# Antibody Fv variants against a carrier domain-containing protein

Target, a carrier domain-containing protein: MERNEVLEQLQGIFRSVLNEPELQLNFDMSTNDIDNWDSITNMTIISEIESRYGIHFKMRDIIKSKNVGDMCDVIIRNS

Starting Fv, numbered sequentially along each chain: VH: QVQLQQSGPRLVRPSQTLSLTCAISGDSVSAEGLIWSWIRQSPSRGLEWLGRTLYSDEWYNEYAVSVKSRITVNPDTSRNQFTLQLNSVTPEDTALYYCARSDEDTSSGKFDYWGQGTLVTVSS VL: QSALTQPASVSGSPGQSITISCTGTSSEVPGLRYLTWYQQHPDKAPKVLLYYVSKRPSGVSSRFSGSKSGNTASLTISGLQAEDQADYHCSSVGVGMQIVFGGGTKLTVL

Backbone model:
């Protein structure tokens, strides 16, 4: 899978979970950039990612991910 | 061959600090992929995760919301151990305390090795 | 109170099958992430029976099986034996990477 392809798929998940249908996701975005992205919605987003890709995020992958790009890289590494 | 050996006082007075130590053999406290937690058990609340420490390029500590203002978990690489400090204890902190290991590869919440347990009573 | 709810007790006779439930709130433990079951005999630390809902570690009897439907997980013990009399706990990774345990279920073998 290519990084940009994963980004587009994550954009769909973020839009749905955060109820932000016009959100345009980029690799550098973090929780500081998106108001509705908090500890509760983050776990919902991760759960949707895990279901979609058939993967499990390790705790350190979640802790060390600073932005959307890092999440994409975790998905690619585990897919 | 992994063993967790607990030590610390079994009686603590209210308002004091509860301090427990978990000595590790068969692993390193700084080993990549391993997570070291404190968990307690009481009749009224059952099993309750308190916090953890792990090393990945630097130390990360995370604590249960219910005790976050009072807890510190400290690794000690020179002694290959990690400690629990719980400040300002009350009788509600009376419990059987365990240290435990989990492994990031199978689940961060799968505690596969446990210490022997330390029953701590908080009483005047 | 815990975000994972278990019955306080269940009972069964030798040779029968029993099921223990673990129900989570979607707000606190969405998807029952890393759902794990533990067996705990008196005066001993908990022992992992199942992880990832249904996977058995080496050395755990195939009499123990797990499943999940919606936000409820089930531990099934088939061919019940006297040594199965113990406390059973579920756990999950919840919001904020908090580890959550269920209240526990006491299994009595009659």
């Amino acid at each position: 899978m290519e990084r940009n392809e994963v980004l587009e798929q994550l954009q769909g998940i973020f839009r749905s979970v955060l109820n932000e249908p016009e959100l345009q996701l980029n690799f550098d975005m973090s929780t500081n950039d998106i108001d509705n992205w908090d500890s509760i919605t983050n776990m919902t987003i991760i759960s949707e990612i895990e279901s979609r890709y058939g993967i499990h995020f390790k705790m350190r992958d979640i802790i060390k991910s600073k932005n959307v790009g890092d999440m994409c890289d975790v998905i690619i590494r585990n897919s | 061959q992994v063993q967790l050996q607990q030590s610390g006082p079994r009686l603590v007075r209210p308002s004091q600090t509860l301090s427990l130590t978990c000595a590790i053999s068969g692993d390193s406290v700084s080993a990549e992929g391993l997570i070291w937690s404190w968990i307690r058990q009481s009749p009224s609340r059952g099993l309750e995760w308190l916090g953890r420490t792990l090393y990945s390029d630097e130390w990360y500590n995370e604590y249960a919301v219910s005790v976050k203002s009072r807890i510190t978990v400290n690794p000690d690489t020179s002694r290959n151990q990690f400690t629990l400090q719980l400040n300002s204890v009350t009788p509600e902190d009376t419990a059987l305390y365990y240290c435990a290991r989990s492994d990031e590869d199978t689940s961060s919440g799968k505690f596969d090795y446990w210490g022997q347990g330390t029953l701590v009573t908080v009483s005047s | 109170q815990s975000a994972l709810t278990q019955p306080a007790s269940v009972s069964g006779s030798p040779g029968q099958s029993i099921t223990i439930s673990c129900t989570g709130t979607s707000s606190e433990v969405p998807g029952l992430r890393y759902l794990t079951w533990y067996q705990q005999h008196p005066d001993k630390a908990p022992k992992v029976l199942l992880y990832y809902v249904s996977k058995r570690p080496s050395g755990v009897s195939s009499r123990f099986s797990g499943s999940k439907s919606g936000n409820t997980a089930s531990l099934t013990i088939s061919g019940l034996q006297a040594e199965d009399q113990a406390d059973y706990h579920c756990s999950s990774v919840g919001v904020g990477m908090q580890i959550v345990f269920g209240g526990g279920t006491k299994l009595t073998v009659l």

The structures were computed, and every binding outcome was inferred from them rather than measured.

Round 1. VL G94T replaced a CDR-L3 glycine that only grazed target M43. Predicted binding was essentially unchanged, and the starting Fv remained the working design. The threonine found no steady partner, which probably explained the lack of benefit. Elsewhere, VH E62 lost contact with target I63, and VL Y34 with target H56.

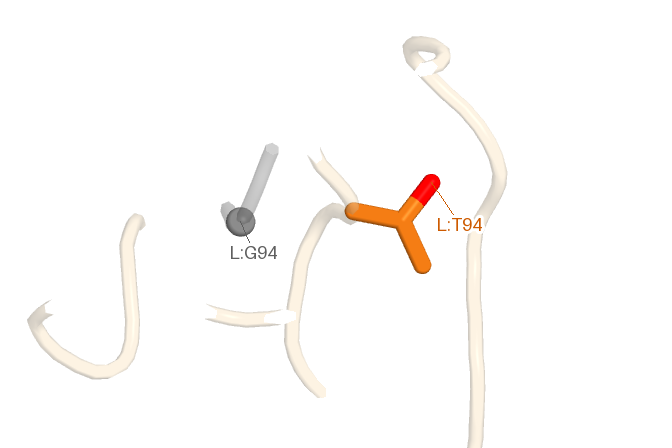
VL G94T, with the old side chain gray and the new one orange; target residues, blue in close-ups, were too distant to be drawn here. Dashes in these pictures mark polar contacts in a single prediction; only those that persist from model to model count as bonds in the text.

Round 2. VH S56Y + E104Y altered two loops. In CDR-H2, S56 had hydrogen-bonded to target R60 and K64; in CDR-H3, E104 had lain against target K58 and R60, forming a salt bridge with the latter. The pair gave a predicted loss and was dropped. The variant could not be placed reliably on the target. Lost charge pairing or added aromatic bulk might have been responsible, but neither swap was isolated.

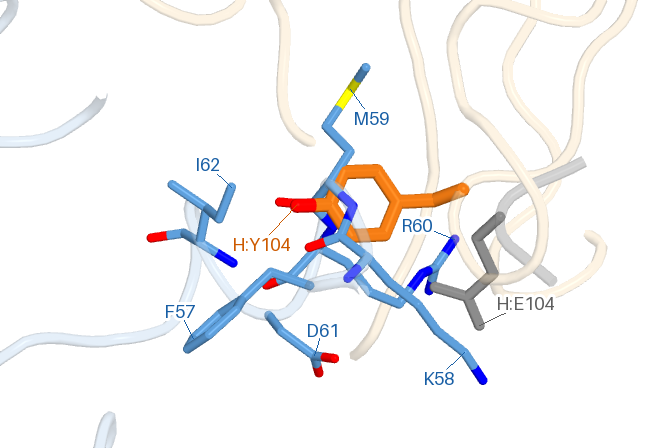
VH E104Y, overlaid on the working design's pose, beside target residues F57 to I62.

Round 3. VH Y55F removed the hydroxyl from a CDR-H2 tyrosine in marginal contact with target R60. Neither a gain nor a loss was predicted, and the tyrosine stayed. The phenylalanine made no lasting contact, suggesting that this position contributed little to the interface.

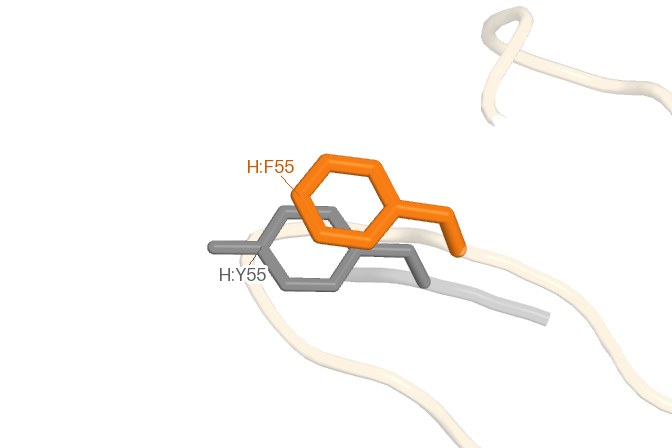
VH Y55F, with no target residue near enough to be drawn.

Round 4. VH Y55S + S108E shortened the same tyrosine near target R60 and replaced a CDR-H3 serine that rested on target M59. The prediction held level, so neither swap was kept. VH S55 had no steady partner, and VH E108 only brushed target H56 and M59. VH L54 now met target M59, and VL P30 reached target M43 and T44, while VH E62, VL Y52 and VL M97 parted from target I63, H56 and M43, respectively. These shifts may have offset one another.

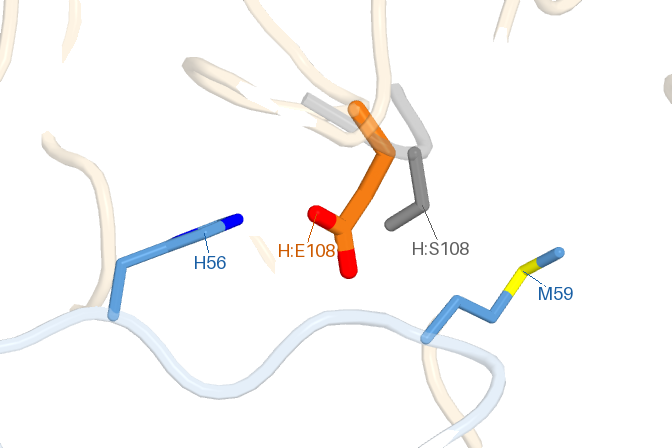
VH S108E with target H56 and M59.

Round 5. VH R52S + S56R exchanged two CDR-H2 residues: an arginine lying against target M59 and the serine bonded to target R60 and K64. A large predicted loss followed, and both swaps were discarded. No dependable model of the complex emerged. An arginine beside two basic target residues could have been repelled, and shortening VH R52 could have uncovered target M59, but the two effects could not be separated.

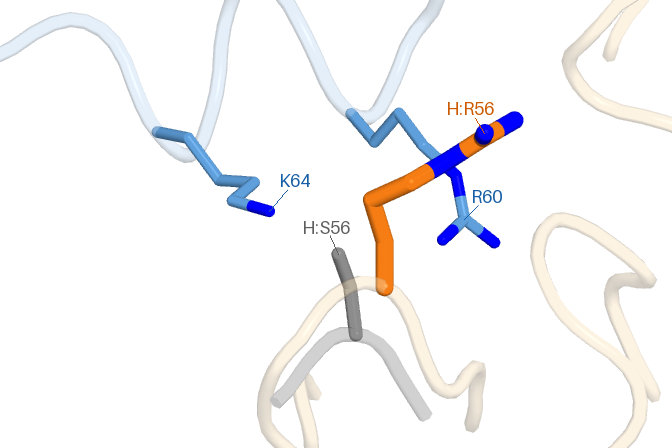
VH S56R, overlaid on the working design's pose, with target R60 and K64.

Round 6. VH S56T added a methyl group to the serine that hydrogen-bonded to target R60 and K64. The swap was neutral in the prediction and was not adopted. Threonine touched both residues only lightly, while VH L54 gained contact with target M59 and VH E62 lost it with target I63. The serine's hydrogen bonds appeared dispensable.

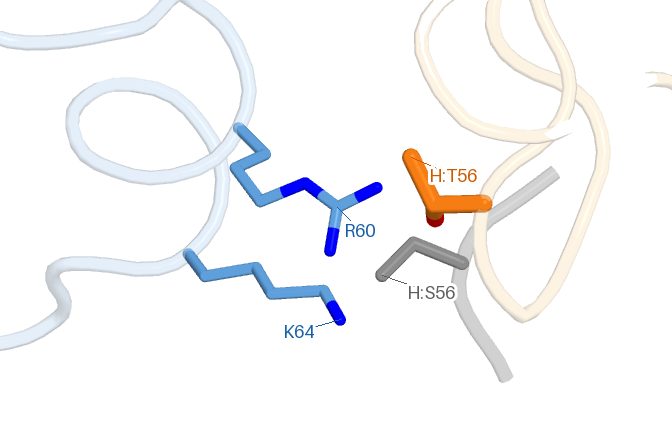
VH S56T beside target R60 and K64.

Round 7. VH S56G removed that serine's side chain from beside its partners, target R60 and K64. Predicted binding again stayed about the same, and the serine was retained. Glycine made only glancing contact with the pair. Together with round 6, this suggested that a small, uncharged residue sufficed here, with or without a hydroxyl.

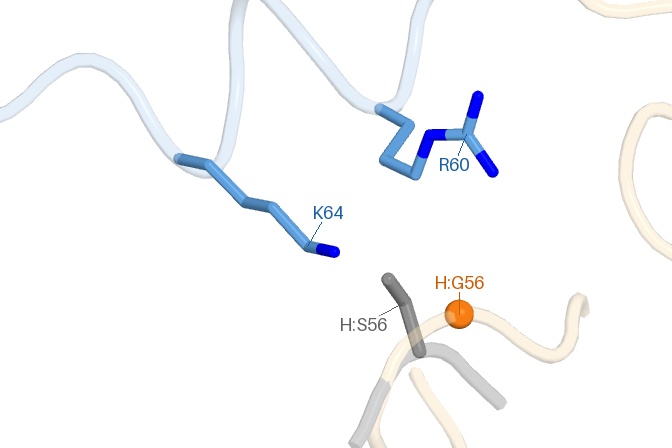
VH S56G beside target R60 and K64.

Round 8. VL G96E replaced a CDR-L3 glycine that just reached target S39. With no appreciable change predicted, the working design stood. The glutamate settled against target S39, but a long, flexible side chain resting on a small polar one probably added little.

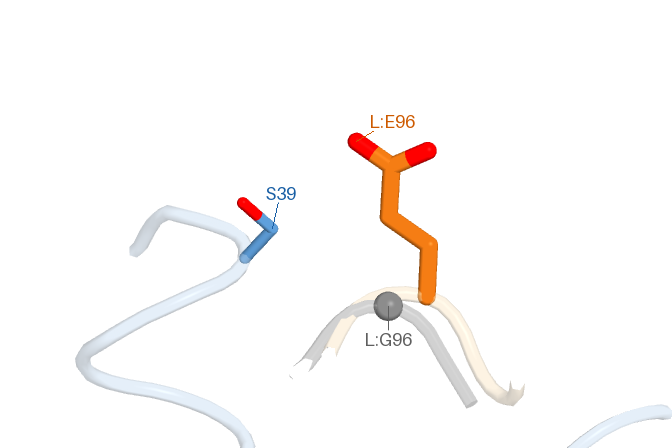
VL G96E with target S39.

Round 9. VL V95F enlarged a CDR-L3 residue that sat against target I40. The variant was predicted to bind about as well and was set aside. Phenylalanine kept the same partner, while VL Y34 lost contact with target H56. Valine apparently already supplied the hydrophobic surface that this spot could use.

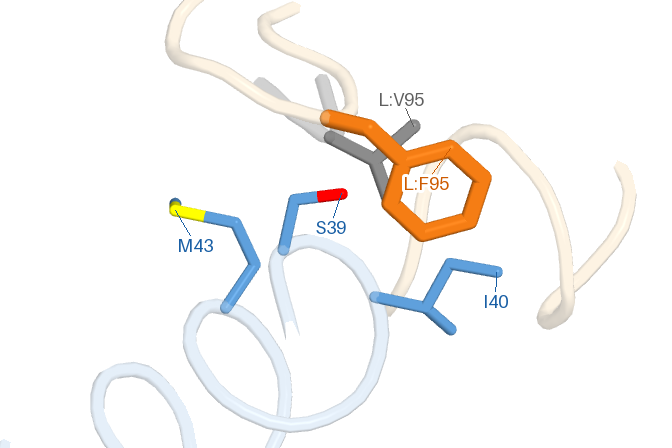
VL V95F near target S39, I40 and M43.

Round 10. VH E104K reversed the charge of the residue that contacted target K58 and formed a salt bridge with target R60. The predicted loss was large, and the glutamate stayed. The Fv no longer had a well-defined position on the target. This single swap showed the position's importance, most likely because lysine replaced an attraction to two basic residues with repulsion.

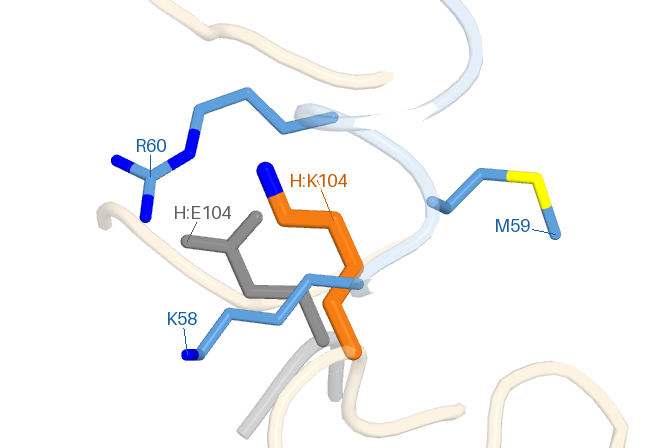
VH E104K with target K58, M59 and R60.

Round 11. VL G96D + M97F changed adjacent CDR-L3 residues. The glycine had grazed target S39, and the methionine had lain among target M43, M59 and I62. The pair produced a predicted gain and entered the working design. VL D96 hydrogen-bonded to target S39, and VL F97 nestled against target M43, I46 and I62, although VL Y34 lost its contact with target H56 and its bond to the target F57 backbone. The new hydrogen bond, a better fit of the rigid ring against the hydrophobic helical surface, or both could have accounted for the gain.

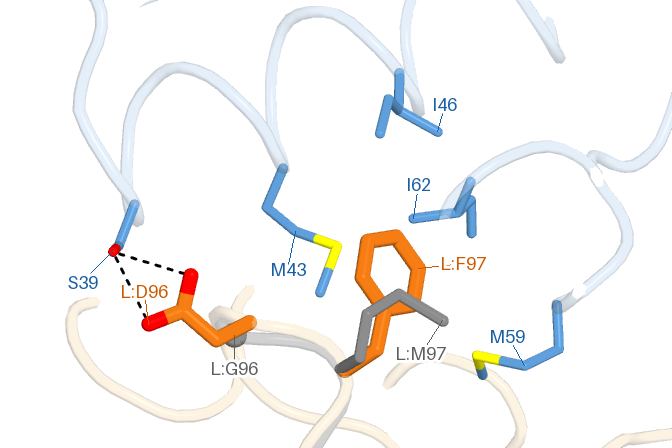
VL G96D + M97F with target S39, M43, I46, M59 and I62.

Round 12. VH Y60H replaced a CDR-H2 tyrosine that lay across target I63 and K64. It led to a predicted loss and was rejected. Histidine reached only target I63, and the framework residue VH E62 lost its own contact there. The smaller, more polar ring probably covered the isoleucine and the lysine's aliphatic stem less well.

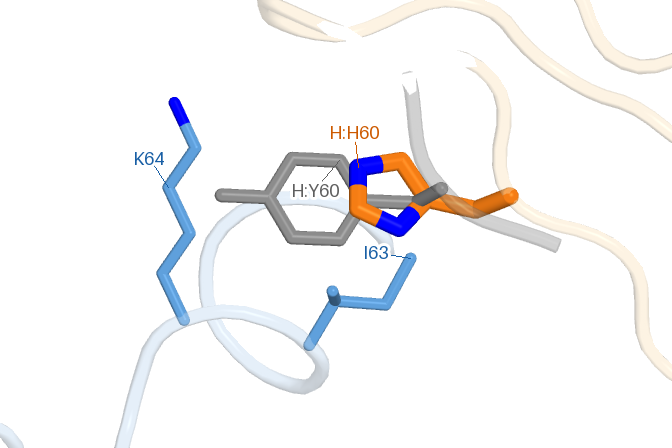
VH Y60H against target I63 and K64.

Round 13. VL R33K exchanged one basic residue for another in CDR-L1, where the arginine touched target M43 and formed a salt bridge with target E50. A gain was predicted, and the lysine was carried forward. It made the same interactions, so the contacts did not explain the improvement.

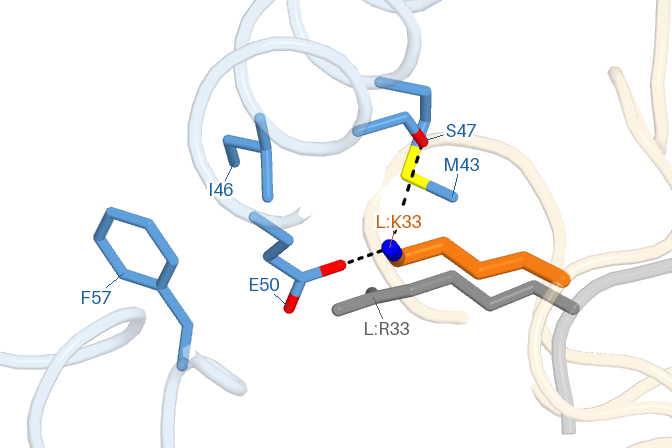
VL R33K with target M43, I46, S47, E50 and F57.

Round 14. VH D105Q put a longer, neutral side chain in place of a CDR-H3 aspartate that formed a salt bridge with target K58. The result was a predicted loss, and the aspartate was kept. Glutamine left target K58 and only brushed target H56. An amide can still accept a hydrogen bond from lysine, so the extra length may have mattered more than the missing charge.

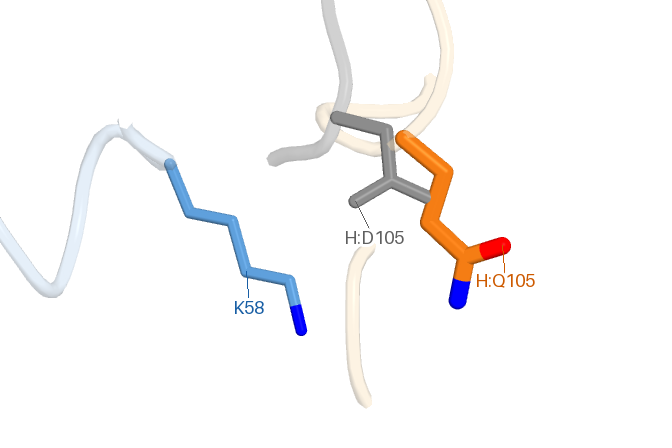
VH D105Q with target K58.

Round 15. VH E104R + VL F97M replaced the glutamate that engaged target K58 and R60 and reverted the phenylalanine that contacted target M43, I46 and I62. The combination brought a large predicted loss and was abandoned. Its modelled placement was too uncertain to assign contacts. By analogy with round 10, charge reversal was a plausible cause, though the reversion's share remained unknown.

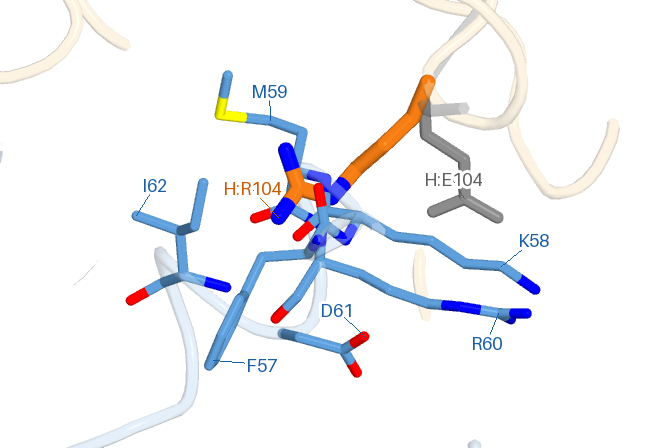
VH E104R, overlaid on the working design's pose, beside target residues F57 to I62.

Round 16. VH D105N substituted an amide of similar size for the aspartate paired with target K58. Predicted binding was little altered, and the swap was not kept. Asparagine hydrogen-bonded to target K58; VH E32 also gained contact with target R60, and VH E104 bonded to the target M59 backbone. The contrast with glutamine suggested that a short polar side chain mattered more here than a formal charge.

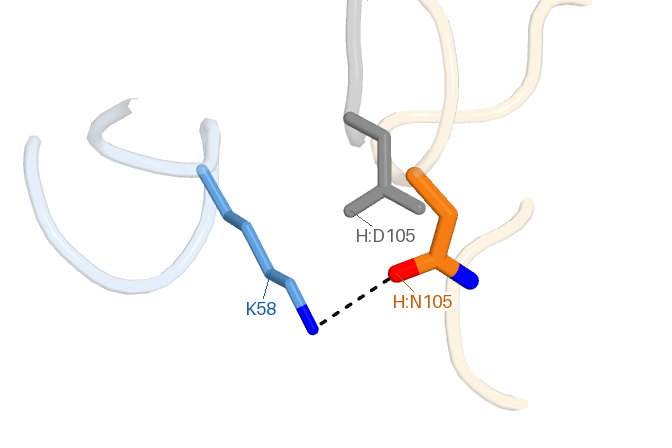
VH D105N with target K58.

Round 17. VL G31D introduced an acid at a CDR-L1 glycine that had no consistent target contact. It yielded a predicted gain and joined the working design. The aspartate hydrogen-bonded to target S47, and neighbouring VL P30 came to rest on target I40. Firmer anchoring of the loop on this helix apparently outweighed the loss of the VH L54 contact with target I63 and the VH D105 salt bridge to target K58.

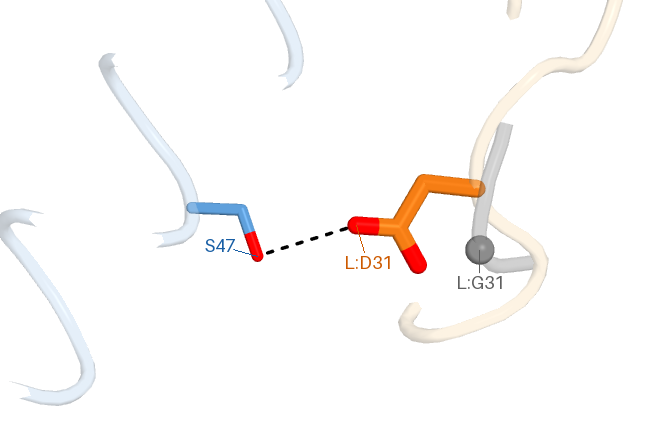
VL G31D with target S47.

The best design overall carried VL G31D + R33K + G96D + M97F, with VH unchanged: VH: QVQLQQSGPRLVRPSQTLSLTCAISGDSVSAEGLIWSWIRQSPSRGLEWLGRTLYSDEWYNEYAVSVKSRITVNPDTSRNQFTLQLNSVTPEDTALYYCARSDEDTSSGKFDYWGQGTLVTVSS VL: QSALTQPASVSGSPGQSITISCTGTSSEVPDLKYLTWYQQHPDKAPKVLLYYVSKRPSGVSSRFSGSKSGNTASLTISGLQAEDQADYHCSSVGVDFQIVFGGGTKLTVL

It showed a large predicted gain over the starting Fv, and its interface was modelled with moderate confidence.

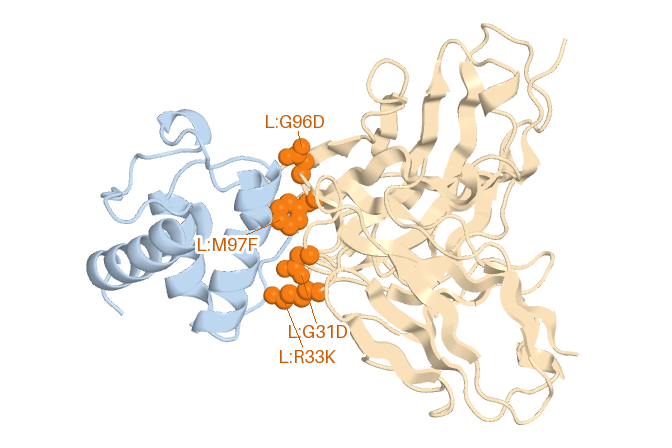
The final complex, with the target pale blue, the Fv pale orange and the side chains that differed from the start as orange spheres.

Against the target's basic stretch of K58, R60 and K64, the predictions favored an acidic VH surface. The clearest requirement was the glutamate at VH 104, paired with target R60. VH E32 and D57 added salt bridges to target R60 and K64, respectively, but were never varied. VH 105 suited a short polar residue, either aspartate or asparagine, VH 56 accepted small neutral ones, and tyrosine outperformed histidine at VH 60, over target I63 and K64. The final model also placed VH I35 and R52 on target M59, and VH T106 against target E50 and F57, although none of these was tested alone.

On the VL side, the predictions favored a hydrophobic centre with a polar rim. VL F97 lay among target M43, I46, M59 and I62, and either valine or phenylalanine at VL 95 covered target I40. Around them, aspartates at VL 31 and 96 hydrogen-bonded to target S47 and S39, respectively, and lysine was preferred to arginine at VL 33, opposite target E50. The support for VL D96 and F97 applied only to the pair.

Above all, the predictions argued against a positive charge at VH 104. They also disfavored glutamine at VH 105 and the paired swaps that put tyrosine or arginine at VH 56, while extra bulk at VL 94 or 95 brought no predicted benefit.